# Fitting an antibody to a molybdopterin synthase sulfur carrier subunit

How can an antibody grip a surface where small, nonpolar residues lie beside long, charged ones? This site on the molybdopterin synthase sulfur carrier subunit of an Acidobacteriota bacterium offers alanines and glycines to cover, along with arginines, glutamates and a glutamine that need polar partners when buried. Every structure and binding effect described here is computed, with none measured.

Target sequence: MKVTMRYFARVAELTGCQDQQLELAPGTTAGQALAEVARRHPALGATGFSPLLAVNREHAAASRVLADGDEVAIFPPVSGG

Starting antibody Fv: VH: QVQLVQSGAEVKKPGSSVKVSCKASGGSISKLIISWVRQAPGQGLEWMGWIYPKFGVTNYAQKFQGRVIITADESSNTAYMELNSLKSEDTAVYYCAKELTYIDYGSRPKYYTFFDIWGQGTMVTVSS VL: DIVLTQTPLSLPVSLGDQASISCRSSQSLLNSEGETNLHWYLQKPGQSPKLLIYKVSSRASGVPDRFSGSGSGTDFTLKISRVEAEDLGVYFCSQFLYSYPPTFGAGTKLELK

Co-folded model of the target and the binder:
């Protein structure tokens, strides 16, 4: 299945892009997608913050199962950063 | 260089639980993706799940979903695998292993992930 | 899950022989980005597995050039041009296609006749 990753603020800086297409196995979760992004972008794994996730513009837990065509946003926490 | 050192061998009764530890040195466990892989006597390798402690993300093989709990403790730099409701077929050597993602840069980056560092293994024997 | 089928399961050899081990995948391991995450491990007796070959054909550090990997799609081969005593053990192929669970072949035991 294919999903569209969206990167915001500091996350976009650390990945070097604002969006990315990922192909994932069926049944992959938002947390697994975050791990794949971190494998591809080591600078993201080296940060002092834990990113937040949204799926189709709604905040999502890492356990959220993704569907083909979903939009997965990764962004920094709103405070304390 | 990261090293992974596991807890010692265990003998367990059916229906009990086991918790195997995997202590990292030479790097922070929070930055590693740690898998657990088991090998029954004379058998092949079977992936059980992984943890990415920095992001608090786990992924379990469907076969072990509901029986396995993988955790990490950053203060002790140690990952743990707990397997519940043990059966005789759970008798195996249990390994922890870390991932490495090799990036082949070329004209467009390509990504290759494999297990580069393994613990020494922990024998768990389940017998009545 | 992606099934990897290794043949043979046991490969008796004499030292100095050429050896060839096959790994066949239940589906293509070539992803949409042109990546093939097919790797080989060697497990010597009483030891943990160690990386031998990564991305089909690249030797890991310290692996002698008598080891070669080849293949594409669903069919892959590991060859040893001249078997030495230190090469004895169990060879596993492994895959990391997309976000599928990692899987391993059942292993090929390279042993003396």
């Amino acid at each position: 299945m294919k999903v569209t990753m969206r990167y915001f603020a500091r996350v976009a800086e650390l990945t070097g892009c604002q969006d990315q297409q990922l192909e994932l196995a069926p049944g992959t979760t938002a947390g697994q997608a975050l791990a794949e992004v971190a494998r591809r972008h080591p600078a993201l794994g080296a940060t002092g913050f834990s990113p937040l996730l949204a799926v189709n513009r709604e905040h999502a837990a890492a356990s959220r199962v993704l569907a083909d065509g979903d939009e997965v946003a990764i962004f920094p926490p709103v405070s304390g950063g | 260089q990261v090293q992974l050192v596991q807890s010692g061998a265990e003998v367990k009764k059916p229906g009990s639980s086991v918790k195997v530890s995997c202590k990292a040195s030479g790097g922070s466990i929070s930055k590693l993706i740690i898998s657990w892989v088991r090998q029954a006597p004379g058998q092949g390798l079977e992936w059980m799940g992984w943890i990415y402690p920095k992001f608090g993300v786990t992924n379990y093989a469907q076969k072990f979903q509901g029986r396995v709990i993988i955790t990490a403790d950053e203060s002790s730099n140690t990952a743990y695998m707990e397997l519940n409701s043990l059966k005789s077929e759970d008798t195996a050597v249990y390994y922890c292993a870390k991932e490495l993602t090799y990036i082949d840069y070329g004209s467009r980056p390509k990504y290759y992930t494999f297990f580069d560092i393994w613990g020494q293994g922990t024998m768990v024997t389940v017998s009545s | 899950d992606i099934v990897l089928t290794q043949t043979p399961l046991s490969l008796p050899v004499s030292l100095g022989d050429q050896a060839s081990i096959s790994c066949r995948s239940s589906q293509s391991l070539l992803n949409s980005e042109g990546e093939t995450n097919l790797h080989w491990y060697l497990q010597k007796p009483g030891q943990s597995p160690k990386l031998l070959i990564y991305k089909v054909s690249s030797r890991a550090s310290g692996v002698p050039d008598r080891f070669s990997g080849s293949g594409s799609g669903t069919d892959f081969t590991l060859k040893i041009s001249r078997v030495e005593a230190e090469d004895l053990g169990v060879y596993f192929c492994s895959q990391f296609l997309y976000s599928y669970p990692p899987t391993f072949g059942a292993g090929t035991k390279l042993e003396l006749k």

Numbering runs sequentially along each chain. Initially, heavy-chain CDR-H2 covers the nonpolar patch around target Ala35 and Ala38 with Trp50, Tyr52 and Phe55, while its Asn59 meets target Gln32. CDR-H3 faces target Arg39 and Arg40, and the light chain lies along target Glu23 to Thr28. This design is the first baseline, and each variant is made from, and compared with, the best design so far.

## Phenylalanine in place of heavy-chain Tyr52, proline in place of heavy-chain Phe55, alanine in place of light-chain Ser32

What follows from changing CDR-H2 and CDR-L1 together?

Prediction: The variant is predicted to bind much worse, with no reliable pose. Heavy-chain Phe55 had covered target Leu34, Ala38, Leu44, Gly45 and Pro51, a patch proline probably cannot span. Alanine also lacks the hydroxyl that light-chain Ser32 offered target Glu23.

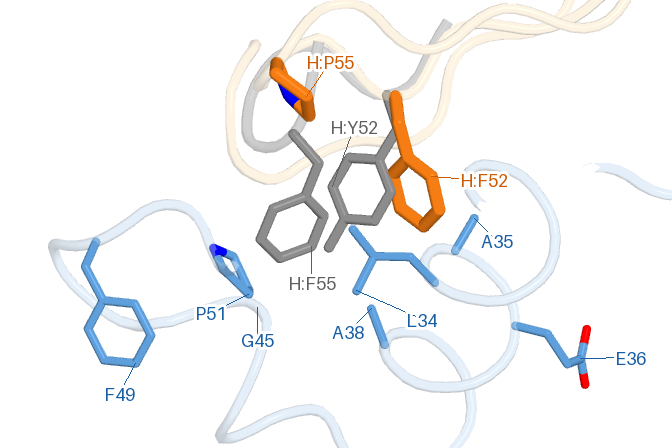
Heavy-chain Pro55 and Phe52 are laid onto the baseline pose near target Leu34, Ala38 and Pro51, with old side chains gray, new ones orange and target residues blue. Only one of the repeated predictions is pictured each time, with dashes for its possible hydrogen bonds; the text counts only contacts that most of the models share.

## Glutamine in place of heavy-chain Tyr52, isoleucine in place of heavy-chain Tyr111

How do two nonaromatic side chains compare with tyrosines?

Prediction: Predicted binding is far weaker, and the pose is uncertain. The rings had rested against target Ala35 and Ala38, and against target Arg40, respectively. Losing their broad faces is a plausible cause.

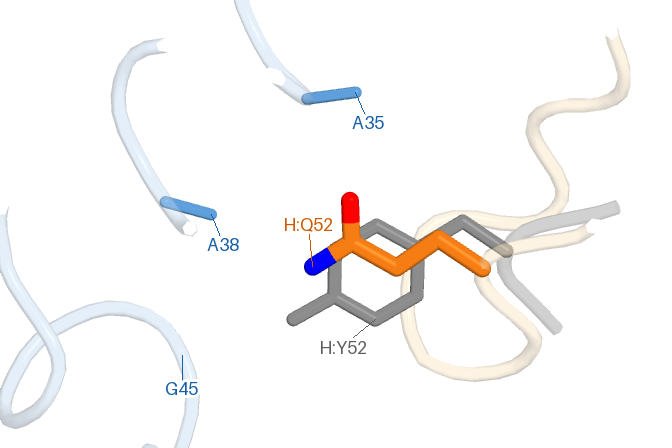
Glutamine replaces heavy-chain Tyr52 near target Ala35, Ala38 and Gly45.

## Glutamate in place of heavy-chain Tyr102, tyrosine in place of light-chain Leu97, glutamine in place of light-chain Tyr100

What happens when CDR-H3 and CDR-L3 both change?

Prediction: The modelled interface improves, and all three replacements enter the baseline. Light-chain Tyr97 hydrogen-bonds to target Glu23, where leucine made no lasting contact. Light-chain Gln100 keeps target Ala25 but releases Pro26, and heavy-chain position 102 stays unengaged. Heavy-chain Thr58 and light-chain Ser32 gain backbone hydrogen bonds to target Gln32 and Glu23, respectively. Tyrosine's reach may help, though this variant cannot apportion credit.

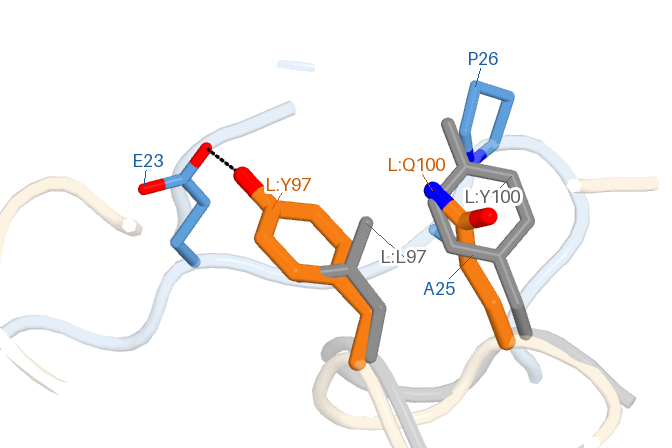
Light-chain replacements Gln100 and Tyr97 appear with target Glu23, Ala25 and Pro26.

## Aspartate in place of light-chain Glu35

Does shortening a CDR-L1 acid matter?

Prediction: Predicted binding is essentially unchanged, so the baseline stays. Glutamate only grazed target Arg40, and aspartate makes no persistent contact. Light-chain Glu33 gains a salt bridge to that arginine, perhaps offsetting the loss of hydrogen bonds to target Glu23.

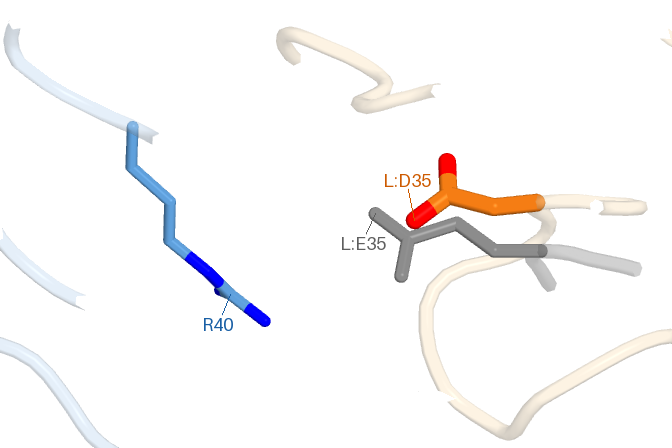
Aspartate replaces light-chain Glu35 near target Arg40.

## Glutamine in place of heavy-chain Thr58, histidine in place of heavy-chain Asn59

How do larger polar residues fare in CDR-H2?

Prediction: The pair is computed to be unfavorable. Heavy-chain Asn59 and the backbone of heavy-chain Thr58 had both hydrogen-bonded to target Gln32. Histidine still lies against it and glutamine brushes it, but neither bond survives, suggesting that geometry matters beyond polarity.

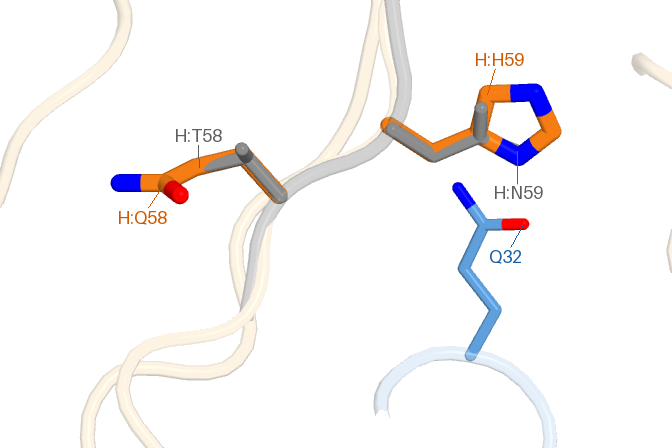
Heavy-chain replacements His59 and Gln58 are shown with target Gln32.

## Serine in place of heavy-chain Thr58, tyrosine in place of heavy-chain Asn59

What about a small alcohol and an aromatic ring here?

Prediction: The modelled interface deteriorates sharply. Tyrosine touches target Gln32 without asparagine's hydrogen bond, serine makes no lasting contact, and heavy-chain Val57 also leaves that glutamine. The ring may be too bulky for the earlier arrangement.

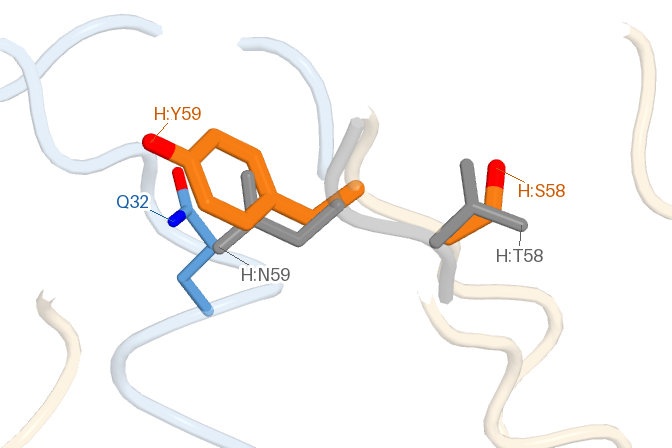
Heavy-chain replacements Tyr59 and Ser58 appear with target Gln32.

## Threonine in place of heavy-chain Tyr52, tyrosine in place of heavy-chain Phe55, aspartate in place of light-chain Tyr97

What comes of changing aromatic residues on both chains?

Prediction: Predicted binding is much weaker, and no dependable pose emerges. Threonine offers target Ala35 and Ala38 less surface, tyrosine brings a hydroxyl to a nonpolar patch, and aspartate swaps target Glu23's hydrogen-bond donor for a like charge. Any of these could contribute.

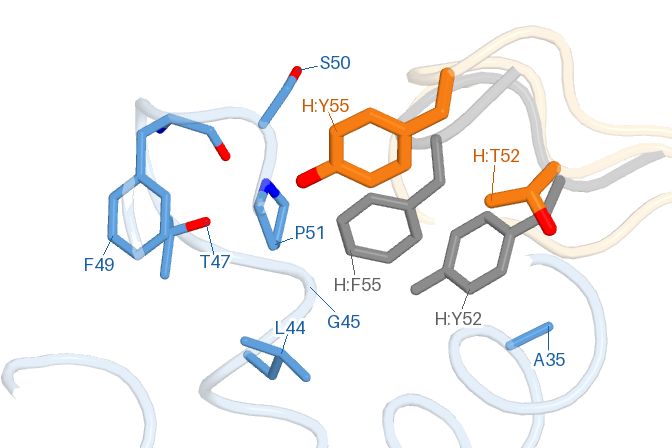
Heavy-chain Tyr55 and Thr52 are overlaid on the baseline pose near target Ala35, Leu44 and Pro51.

## Isoleucine in place of heavy-chain Asn59, threonine in place of light-chain Ser32

How do beta-branched side chains affect CDR-H2 and CDR-L1?

Prediction: This variant is predicted to bind far worse. Isoleucine touches target Gln32 but has no side-chain group to hydrogen-bond with it, and heavy-chain Trp50 and Thr58 lose their contacts there. Threonine retains a hydrogen bond to target Glu23, but its backbone bond and that of light-chain Tyr97 disappear. A new salt bridge from light-chain Glu35 to target Arg40 apparently cannot compensate.

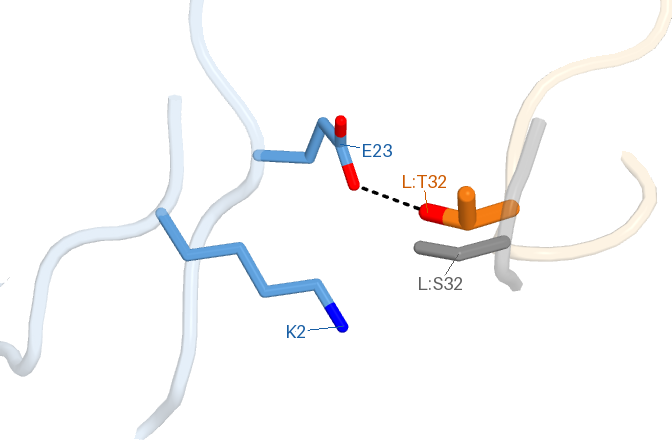
Threonine replaces light-chain Ser32 near target Lys2 and Glu23.

## Phenylalanine in place of heavy-chain Tyr111, tryptophan in place of heavy-chain Thr113

What does a more hydrophobic CDR-H3 do?

Prediction: The change is computed to be strongly unfavorable, leaving the pose unresolved. Heavy-chain Tyr111 had leaned on target Arg40, while heavy-chain Thr113 only skimmed target Arg39. Tryptophan may crowd this region, though its effect cannot be separated from phenylalanine's.

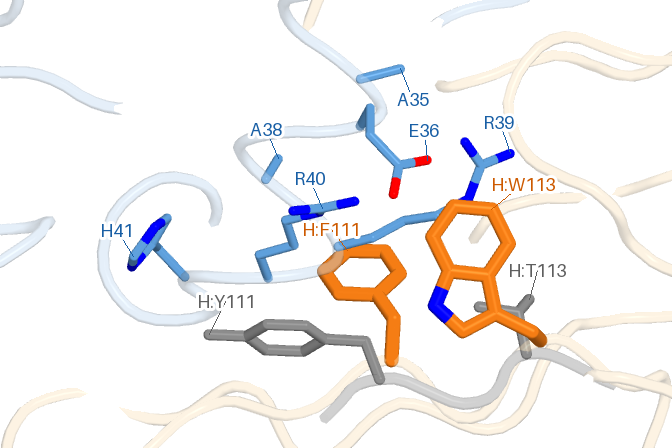
Heavy-chain Phe111 and Trp113 are superimposed on the baseline pose near target Glu36, Arg39 and Arg40.

## Asparagine in place of light-chain Tyr97

How does a shorter hydrogen-bond donor behave in CDR-L3?

Prediction: Predicted binding is far weaker. Asparagine makes no stable contact, so tyrosine's bond to target Glu23 goes, as does the packing of light-chain Tyr98 on target Arg40. This single replacement isolates tyrosine's importance. Its ring probably matters too, since the light-chain Asp35 variant lost the same bond at little net cost.

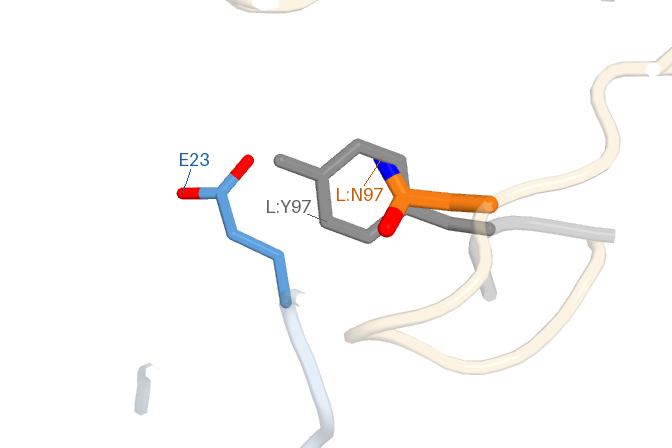
Asparagine replaces light-chain Tyr97, shown with target Glu23.

## Glutamate in place of heavy-chain Thr101

What does another acid bring to CDR-H3?

Prediction: The variant is predicted to bind much worse and cannot be placed reliably. Threonine had packed against target Arg39. An acid might seem a natural partner, but heavy-chain Glu99 already pairs with that arginine, and a second carboxylate may crowd or repel the first.

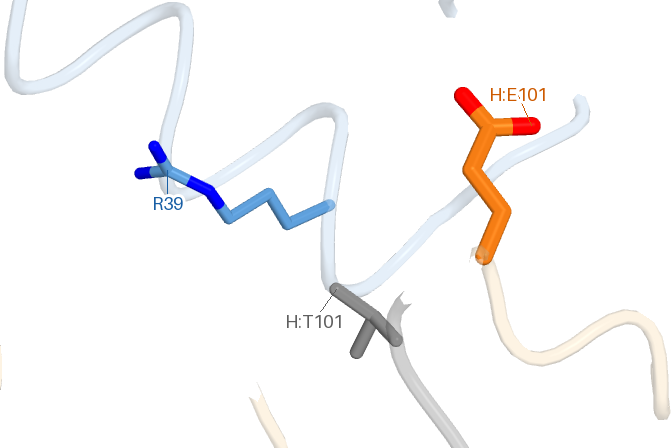
Heavy-chain Glu101 is laid onto the baseline pose beside target Arg39.

## Asparagine in place of heavy-chain Ile33, phenylalanine in place of heavy-chain Tyr52, isoleucine in place of light-chain Tyr98

How do these CDR-H1, CDR-H2 and CDR-L3 replacements combine?

Prediction: The modelled interface deteriorates. Asparagine scarcely reaches target Arg39, where heavy-chain Ile33 had packed, although phenylalanine adds that arginine to its alanine contacts. Light-chain Ile98 keeps target Glu36 but trades Arg40 for Leu24. Hydrogen bonds to target Gln32 and Glu23 also vanish, so the cost may be distributed.

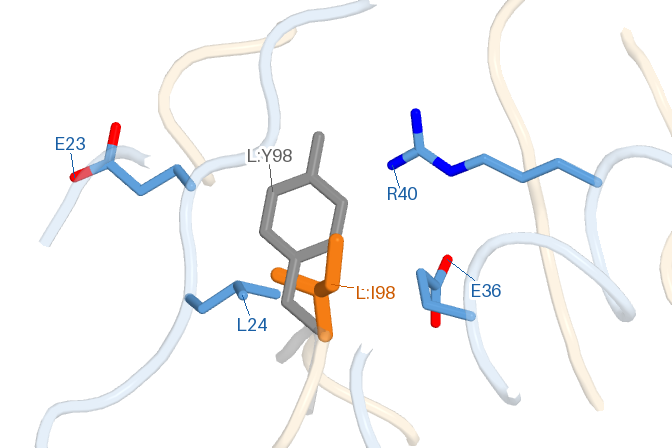
Isoleucine replaces light-chain Tyr98 among target Glu23, Leu24, Glu36 and Arg40.

## Phenylalanine in place of heavy-chain Tyr52, tyrosine in place of heavy-chain Glu99, proline in place of light-chain Tyr97

What if the same phenylalanine accompanies CDR-H3 and CDR-L3 changes?

Prediction: The combination is computed to be highly unfavorable, with no trustworthy pose. It removes both the acid paired with target Arg39 and a hydroxyl bonded to target Glu23. These are likelier causes than phenylalanine, which allowed a defined pose in the preceding variant.

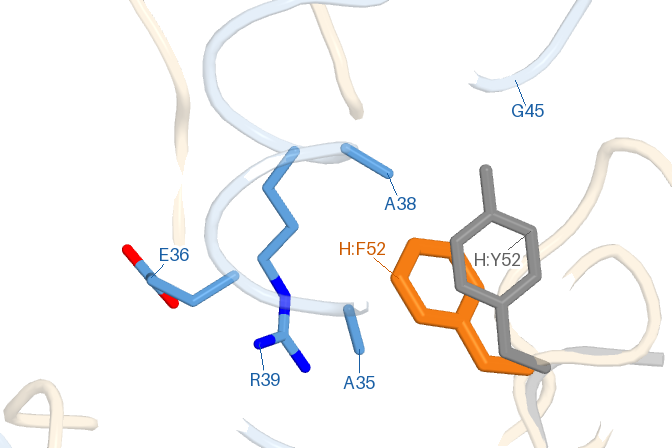
Heavy-chain Phe52 is overlaid on the baseline pose near target Ala35, Ala38 and Arg39.

## Tryptophan in place of heavy-chain Tyr52, glutamate in place of both heavy-chain Tyr111 and light-chain Tyr98

How do a larger ring and two acids fare?

Prediction: Predicted binding is much weaker, and the new contacts are uncertain. Both tyrosines that become glutamate had packed against target Arg40, so opposite charge may be a poor substitute for an aromatic face. Tryptophan could also fit awkwardly over target Ala35 and Ala38.

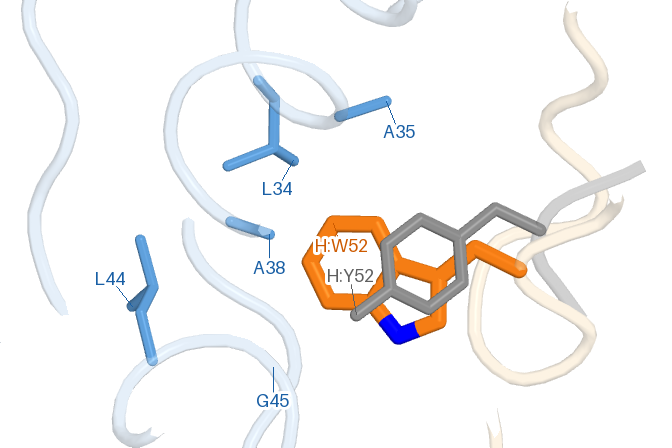
Tryptophan replaces heavy-chain Tyr52 near target Leu34, Ala35 and Ala38.

## Methionine in place of heavy-chain Tyr52, tyrosine in place of light-chain Glu33

What if CDR-H2 gives up a ring and CDR-L1 acquires one?

Prediction: The variant is predicted to bind worse. Unlike the unengaged glutamate, light-chain Tyr33 contacts target Arg40 and Glu23, hydrogen-bonding to the latter's backbone. However, methionine trades target Ala38 for Leu34, and its CDR-H2 neighbors lose contacts with target Gly45 and Gln32. Those losses may outweigh the gains.

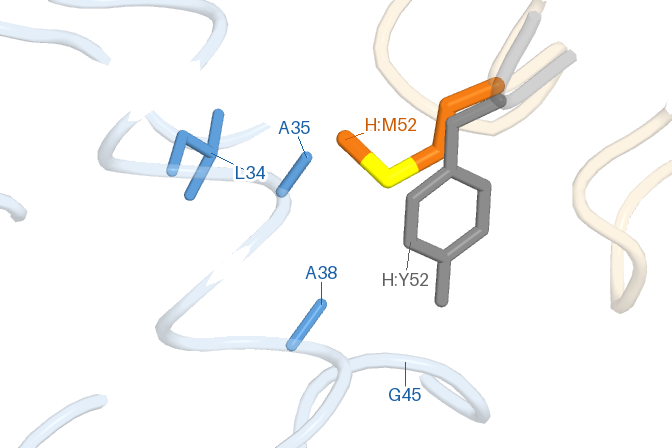
Methionine replaces heavy-chain Tyr52 near target Leu34, Ala35, Ala38 and Gly45.

## Threonine in place of heavy-chain Lys54

What does a short, neutral side chain do in CDR-H2?

Prediction: The replacement is computed to be unfavorable. Lysine lay along target Gly45 and Thr47 and hydrogen-bonded to the latter's backbone, whereas threonine touches only target Gly48. Reaching that backbone seems to require a longer donor.

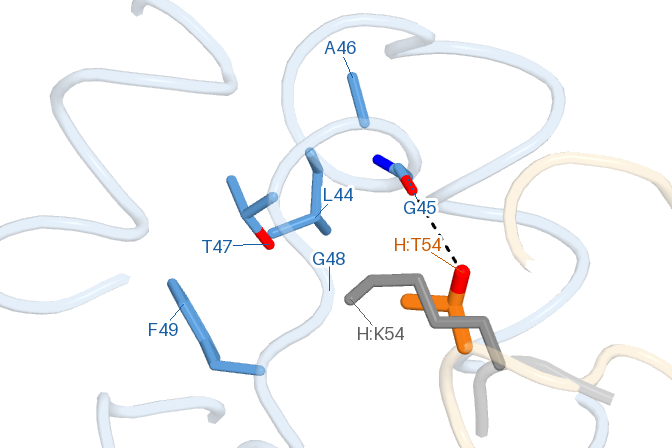
Threonine replaces heavy-chain Lys54 beside target Gly45, Thr47 and Gly48.

## Serine in place of light-chain Pro101, leucine in place of light-chain Pro102

What follows from replacing adjacent CDR-L3 prolines?

Prediction: Predicted binding is stronger, and both replacements join the baseline. Neither position holds onto the target before or after, so the effect is presumably indirect, perhaps through loop shape. Heavy-chain Trp50 and Tyr111 now pack against target Arg39, and light-chain Glu33 forms a salt bridge with target Arg40. Some contacts lapse, including that of heavy-chain Trp50 with target Gln32.

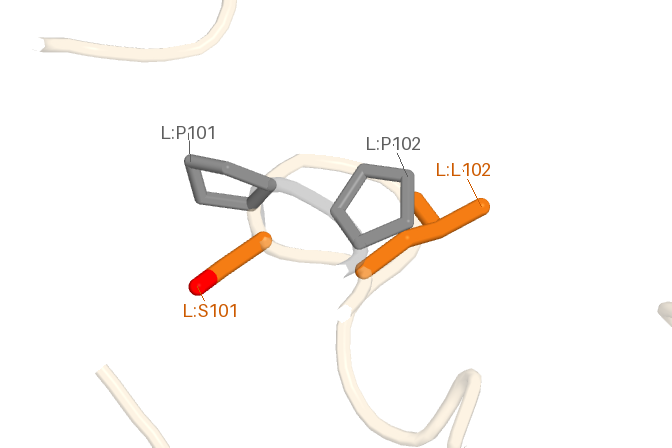
Light-chain replacements Ser101 and Leu102 have no target residue close enough to draw.

## Aspartate in place of light-chain Glu35, on the current baseline

How does this CDR-L1 replacement behave with those prolines gone?

Prediction: This time the variant is predicted to bind better, and it becomes the baseline. Neither acid contacts the target steadily. The light-chain Ser32 backbone regains its bond to target Glu23, and light-chain Gln100 bonds to the backbone of target Ala25, while heavy-chain contacts with target Phe49, Leu44 and Arg39 thin out. These shifts do not clearly explain the gain, but the replacement's effect evidently depends on context.

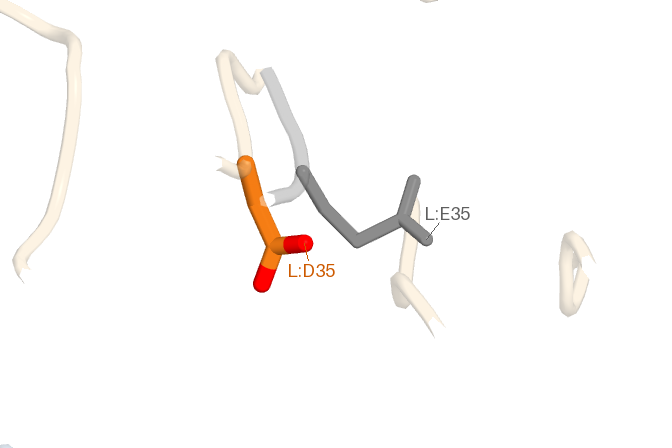
Aspartate replaces light-chain Glu35, with no target residue near enough to show.

## What the predictions favor for this target

That last variant is the best overall and is predicted to bind far better than the starting design, with a confidently modelled interface. It carries heavy-chain Glu102 and light-chain Asp35, Tyr97, Gln100, Ser101 and Leu102.

Final sequence: VH: QVQLVQSGAEVKKPGSSVKVSCKASGGSISKLIISWVRQAPGQGLEWMGWIYPKFGVTNYAQKFQGRVIITADESSNTAYMELNSLKSEDTAVYYCAKELTEIDYGSRPKYYTFFDIWGQGTMVTVSS VL: DIVLTQTPLSLPVSLGDQASISCRSSQSLLNSEGDTNLHWYLQKPGQSPKLLIYKVSSRASGVPDRFSGSGSGTDFTLKISRVEAEDLGVYFCSQFYYSQSLTFGAGTKLELK

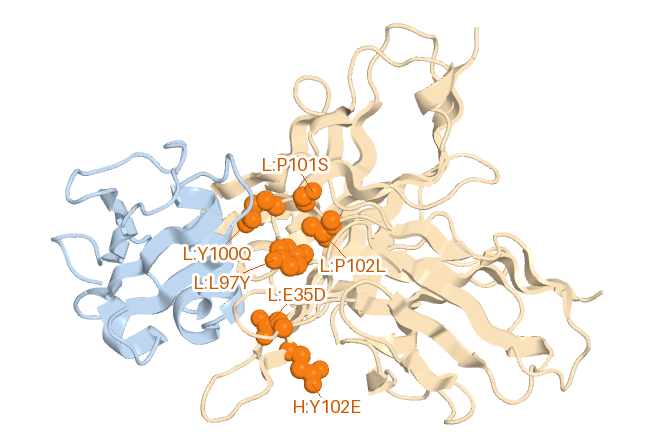
The final complex shows the target in pale blue and the binder in pale orange, with side chains that differ from the start as orange spheres.

The predictions favor keeping heavy-chain Trp50, Tyr52 and Phe55 as an aromatic cover for the target's nonpolar patch. Beside them, they favor a long donor, heavy-chain Lys54, for the target Thr47 backbone and a compact amide, heavy-chain Asn59, for target Gln32. Of these, only the lysine is tested alone.

For the target's arginines, they favor an acid supported by packing. Target Arg39 pairs with heavy-chain Glu99, flanked by heavy-chain Ile33 and Thr101, while target Arg40 has light-chain Glu33 and heavy-chain Tyr111. Target Glu23 is served by the hydroxyl donors light-chain Ser32 and Tyr97.

The predictions argue against an extra acid at heavy-chain position 101, shorter side chains at heavy-chain 54 or light-chain 97, and combinations that strip aromatic contacts or the hydrogen bonds to target Gln32. They also reward attention to light-chain positions 35, 101 and 102, which appear to tune the interface without steadily touching the target.